The target is acyl carrier protein.

Target sequence: MNDYLNELTLLFQEVLENEDINLTEETNANDIDEWDSINHIYLVVEIEKKFNIKFSSSQILEWKNVGDIITSIKEKMK

Starting minibinder sequence: MSKEELVRIFELLVLIGVGPGYFGAEKARKVLKKFAEKHPKLLKIYNEYFAPGEYKKAPSSEEVKRIAREIVEEHPEEVEKFLKEVKEVLNQ

The two are predicted to dock like this:
């Protein structure tokens, strides 16, 4: 099992203040009410901080779900 | 919130969160307009990027980052208030 999903689940729970969040790779913003446009930006910044990476704006705009976020994390960590 | 985090959030908001074609960001764009009226360099970008019928290109990420850093360094409390207002209007 990919540990990124578990780490992102905890991070989403903290940033969105919702302990019931349980992510899958198919999870997207329509699945989580608290995942609005500003919280999306806060999530991005917290992920960048956690993994010590920086996403391009084009990467962020292409994301359709959590799986895409994980893919981008893996690409930046290489 | 650290200065670098504040700059990054502000940069992303301008490039992604209120940009043309970003559905659902209209309320945030209105708050950004009010904020930009106090910051001439940001207002110039706002008018060039978001003005209907006049916009030809997006601002560069480096230009936005430079302007964001300048505003955050000179007016950190104004930026923090701006971000809270954006979040509040999105939660309405």

All structures and binding outcomes here are computed predictions, not measurements.

The first mutant carries R8E, and predicted affinity decreases sharply. In the binder's first helix, R8 forms a salt bridge with target E48, hydrogen bonds to the backbone of target F55, and lies against target V45 and K54. Glutamate cannot donate that hydrogen bond and probably repels E48. The mutant has no reliable placement on the target, so its new contacts are unknown.

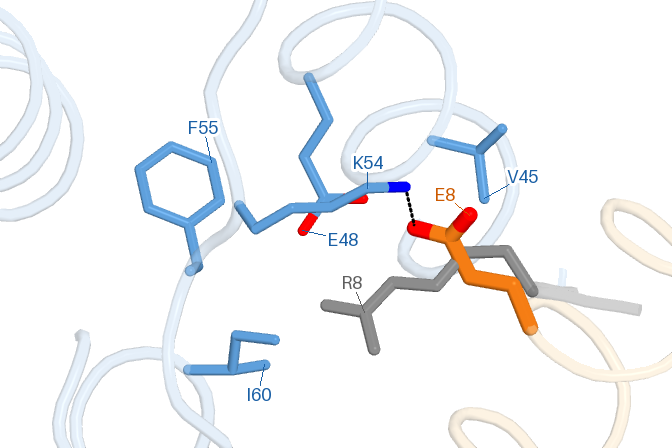
R8E with target V45, E48, K54 and F55, showing the old side chain in gray, the new one in orange and target residues in blue. Dashes in these pictures mark polar contacts in a single prediction; only those that persist from model to model count as bonds in the text.

Histidine at the same position, R8H, ranks worse than the start. The binding mode is uncertain, but histidine is shorter than arginine and mostly uncharged, so it is unlikely to engage both target E48 and the target backbone.

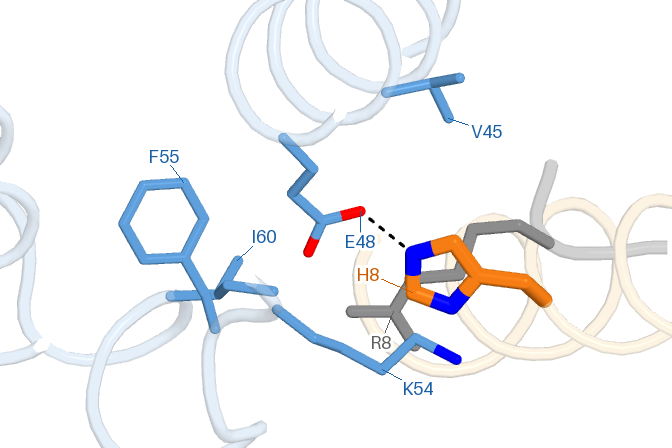
R8H beside target V45, E48, K54 and F55.

With E5Q, predicted affinity is essentially unchanged. Binder E5, also in helix 1, makes a salt bridge with target K49 but sits near the like charge of target E46. Glutamine keeps the contact with target V45, gives up the salt bridge and hydrogen bonds to E46. The gains and losses may cancel, and the swap is not kept.

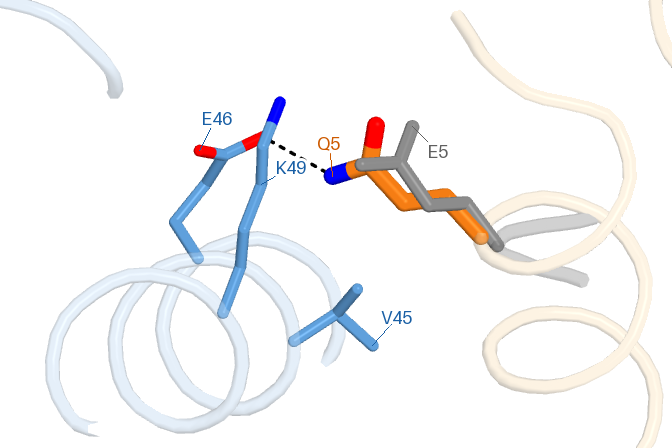
E5Q with target V45, E46 and K49.

Pairing R8E with V86I gives a much poorer predicted binder than the start. Binder V86, in helix 5, only grazes target I38, and the isoleucine's contacts cannot be established. R8E alone causes a similar drop, so little can be said about V86I.

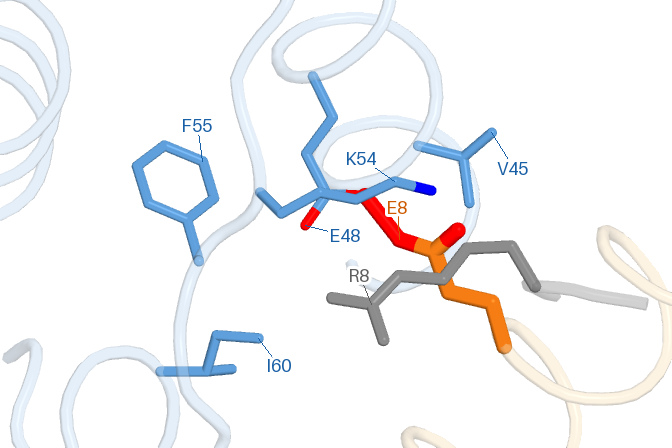
R8E among target V45, E48, K54 and F55.

The double swap Y22V and L90V ranks about level with the start. In a binder loop, Y22 rests on target S37, whereas valine finds no consistent partner. In helix 5, V90 retains the leucine's contact with target I38. The binder shifts: its L15 meets target S57 and its F23 meets target A29 and W35, while its R8, I16 and K87 lose target V45, L61 and I38, respectively. These exchanges seem to balance, and neither swap is carried forward.

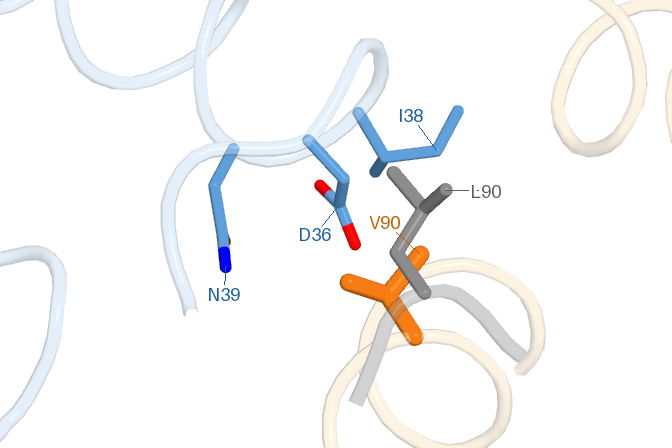
L90V with target D36, I38 and N39, the old binder overlaid on the new pose.

L12R decreases predicted affinity greatly. From helix 1, binder L12 nestles against I41 and V44 on a target helix. No dependable complex emerges with arginine, plausibly because burying a charge against these nonpolar side chains costs it favorable interactions with water.

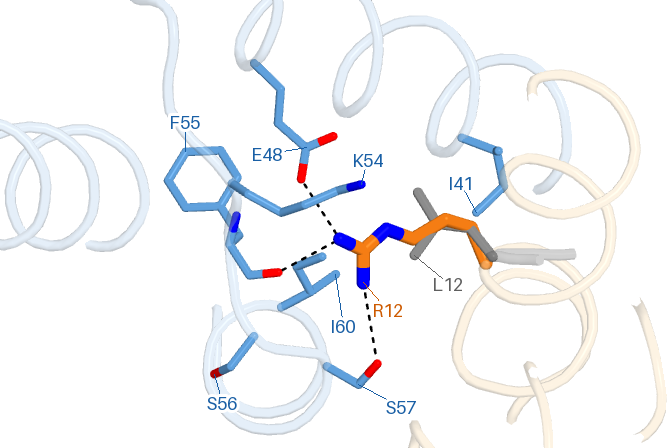
L12R with target I41, E48, F55 and I60.

Tyrosine in that place, L12Y, makes a poorer predicted binder than the start. Its contacts are unresolved, but a rigid ring with a polar tip may fit target I41 and V44 less comfortably than leucine does.

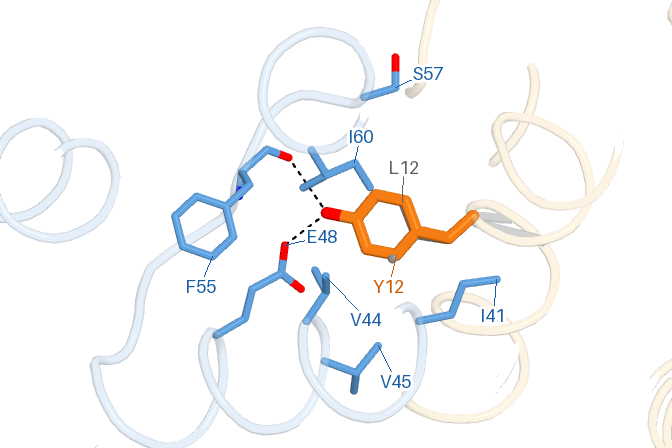
L12Y near target I41, V44, V45 and I60.

A mutant combining R8S and I16L ranks far worse than the start. Serine lacks the charge and reach that binder R8 brings to target E48. Binder I16, further along helix 1, touches target S57, I60 and L61, and leucine would offer them similar chemistry in a different shape. With no trustworthy structure and neither swap tested alone, the loss cannot be divided between them.

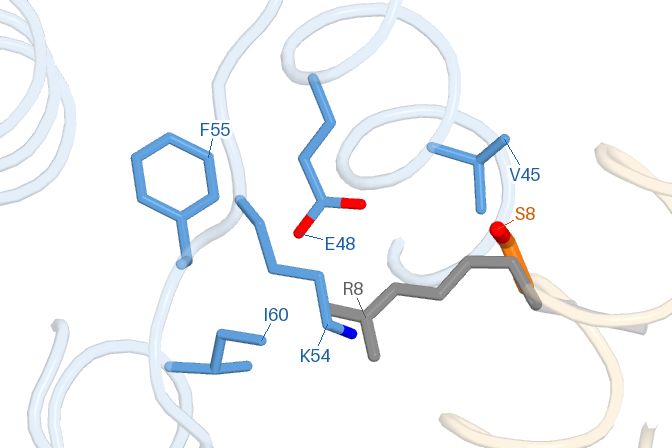
R8S with target V45, E48, K54 and F55.

When R8E comes with L90F, predicted affinity decreases relative to the start. The arginine that pairs with target E48 is gone, and a larger ring replaces the leucine beside target I38. The drop is milder than for R8E alone, but the complex is too uncertain to show whether phenylalanine adds a useful contact.

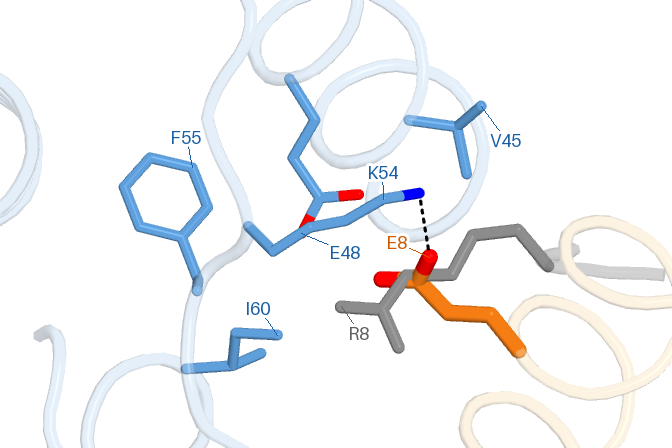
R8E alongside target V45, E48, K54 and F55.

R8E together with L12K yields a far poorer predicted binder. The mutant has no settled position on the target. In the original arrangement, it would put a negative charge near target E48 and a positive one against nonpolar target I41 and V44, and either could contribute.

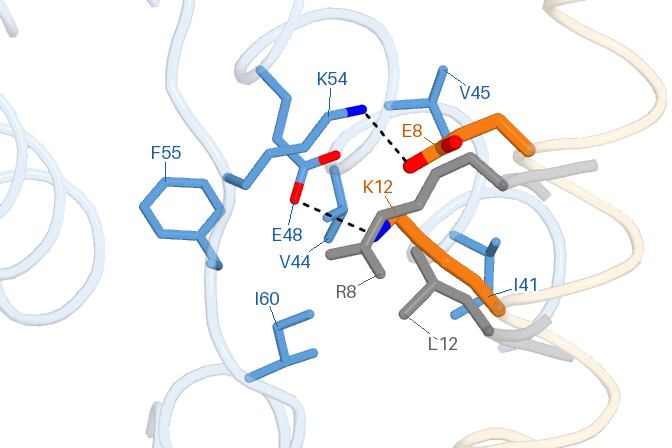
R8E and L12K with target I41, V44, E48 and F55.

The single swap L12V ranks worse than the start. Valine is nonpolar but one carbon shorter than leucine, so it may fall short of target I41 and V44. Although its contacts are unclear, the series suggests that binder position 12 depends on shape as well as hydrophobicity.

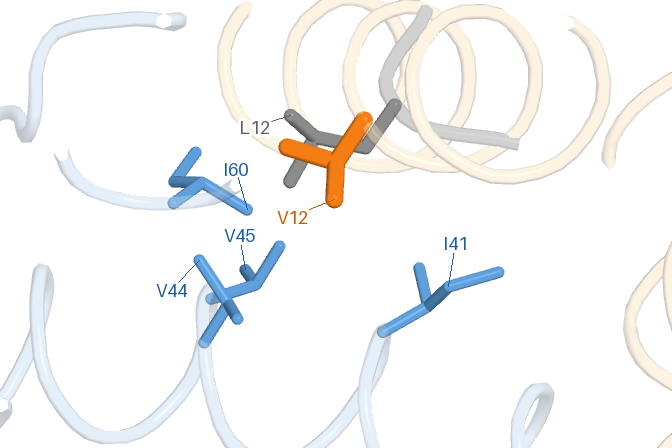
L12V beside target I41, V44, V45 and I60.

For E5D plus R8Q, predicted affinity decreases steeply. The original binder residues form salt bridges with target K49 and E48, respectively. Aspartate keeps its charge on a shorter arm and glutamine is neutral, so both pairings could suffer, though no reliable structure confirms this.

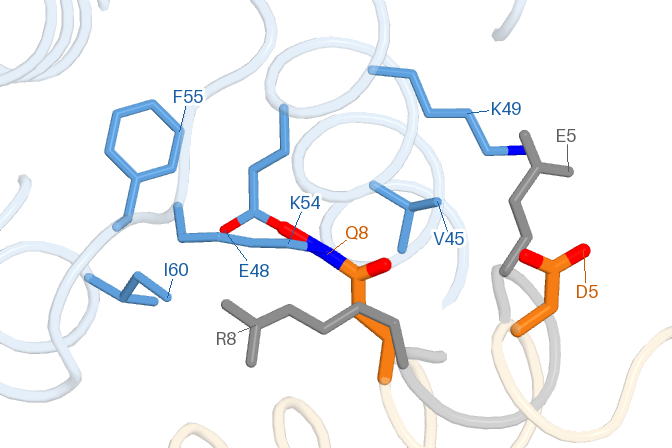
R8Q and E5D with target V45, E48, K49 and F55.

S60D ranks better than the start. This binder loop position has no lasting contact with the target as either serine or aspartate. Elsewhere, binder L13 gains a nonpolar contact with target I38, but the contacts do not explain how the swap produces its effect. The S60D mutant becomes the best design so far.

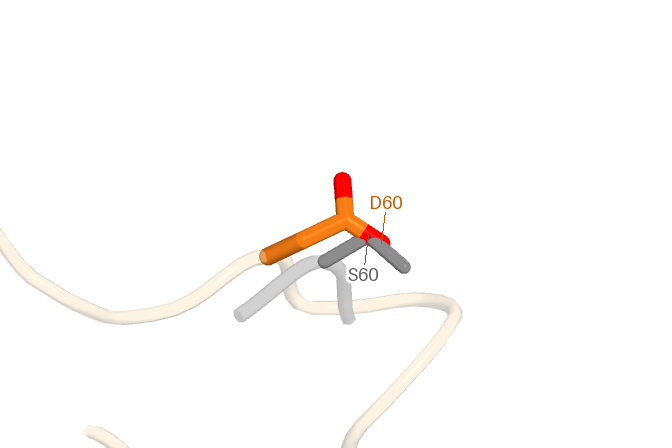
S60D, with no target residue near enough to draw.

On the S60D background, R8E makes a poorer predicted binder than the best design so far. Binder R8 still engages target V45, E48 and the F55 backbone in that design. Glutamate again leaves the binding mode undefined, consistent with a need for positive charge here.

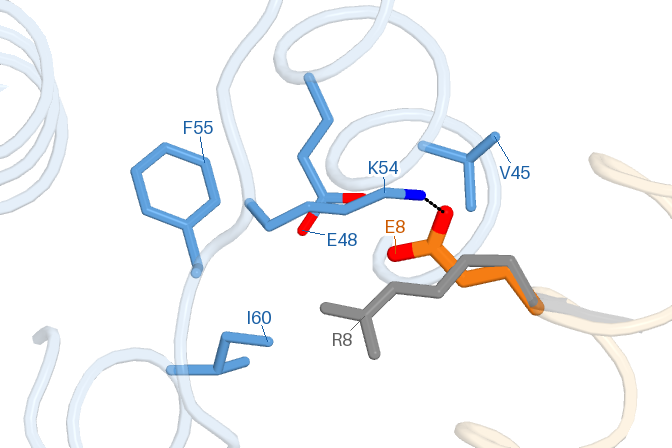
R8E with target V45, E48, K54 and F55.

Adding L83A to the S60D design decreases predicted affinity. Binder L83, in helix 5, brushes target I38 and Y42, and alanine keeps only a faint contact with Y42. The binder moves: its R8 and I9 lose target V45, its L13 loses target I38, and R8 approaches the like charge of target K54. Binder L15 gains target I60 and L61, apparently too little to compensate. L83 may help position the interface despite its marginal contacts.

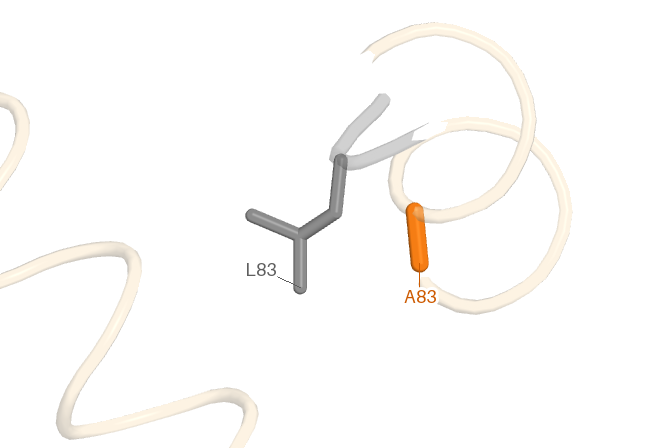
L83A, with the old binder overlaid on the new pose and no target residue close enough to draw.

L12K ranks far below the best design so far. As with arginine, no clear placement emerges, and the likely cause is a charge where leucine covered nonpolar target I41 and V44.

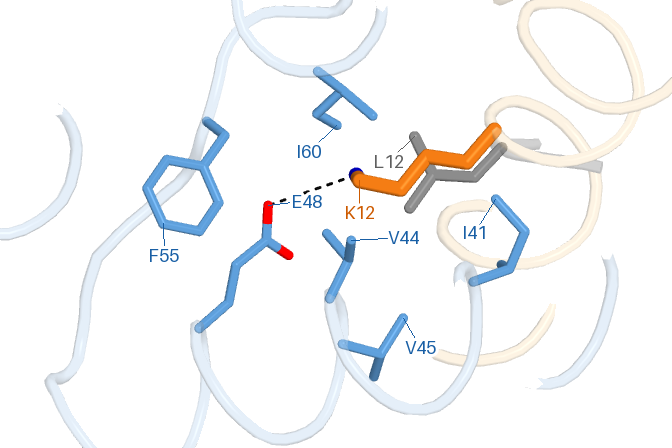
L12K among target I41, V44, V45 and E48.

Swapping in I9W and L83F together gives a much poorer predicted binder than the S60D design. Binder I9, in helix 1, fits against target I41, Y42 and V45, and binder L83 also lies near Y42. Two larger rings might crowd this patch, but the structure is uncertain and neither swap is isolated.

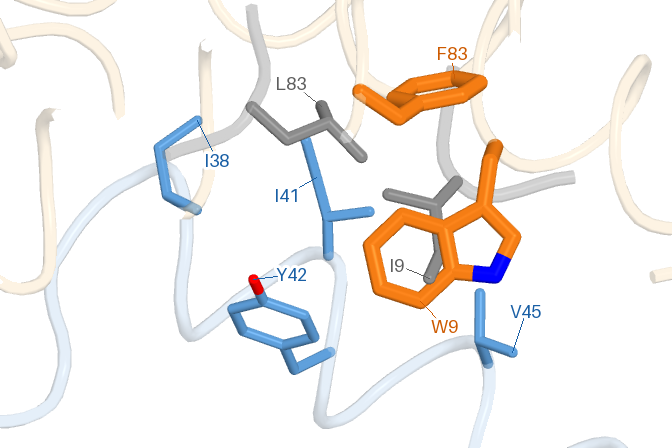
I9W and L83F with target I38, I41, Y42 and V45.

With V18G and F23K added to the S60D design, predicted affinity increases greatly. Both lie in a binder loop, where V18 has no regular target partner and F23 only skims target S37. K23 hydrogen bonds to the backbone of target A29, I32 and W35, lies against target D33 and D36, and makes a backbone-to-backbone hydrogen bond with S37. Lysine's positive tip plausibly suits this cluster of carbonyl oxygens and acidic residues. G18 lightly touches target S37 and may let the loop bend more freely. Binder Y22 also gains target W35 and binder L90 gains target D36, while binder I16 loses target I60. Both swaps are kept, and neither can be credited alone.

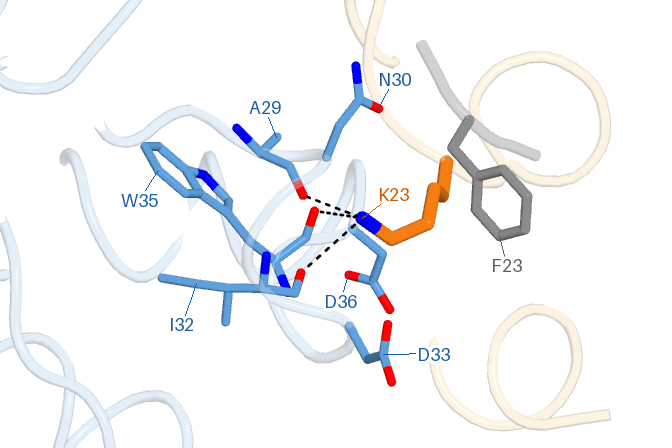
F23K with target A29, I32, D33, W35 and D36.

The best design overall carries V18G, F23K and S60D. It ranks far better than the start, and its interface is predicted with confidence.

Final sequence: MSKEELVRIFELLVLIGGGPGYKGAEKARKVLKKFAEKHPKLLKIYNEYFAPGEYKKAPDSEEVKRIAREIVEEHPEEVEKFLKEVKEVLNQ

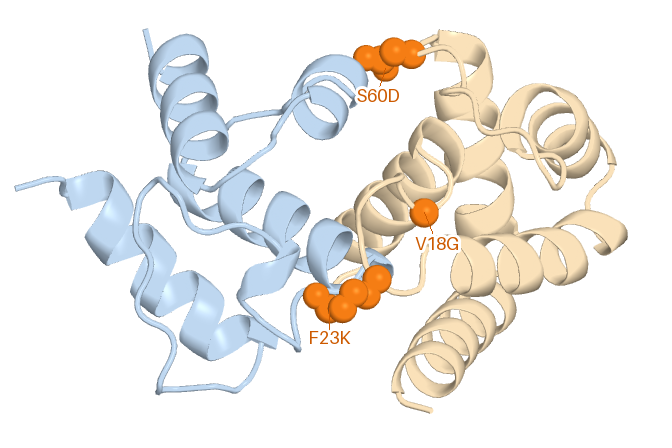
The final complex, with the target pale blue, the binder pale orange and side chains that differ from the start as orange spheres.

Against this target, the predictions favor a binder helix with medium-sized nonpolar side chains. Binder I9, L12 and L13 together cover target I38, I41, Y42, V44 and V45, while binder I16 extends to target S57 and L61. Leucine is preferred at position 12 over the smaller, aromatic and charged alternatives tried. Beside this patch, the predictions favor arginine at binder position 8 to reach target E48 and the F55 backbone. Binder position 5 accepts glutamate or glutamine.

Around target A29 to S37, the favored binder loop pairs G18 with K23, whose side chain donates hydrogen bonds to the target backbone. Binder D60 is also favored, though it has no direct target partner. In helix 5, nonpolar V86 and L90 cover target I38. The predictions argue against replacing binder R8, placing a charge at position 12, trimming L83 to alanine, or introducing large rings at positions 9 and 83 together.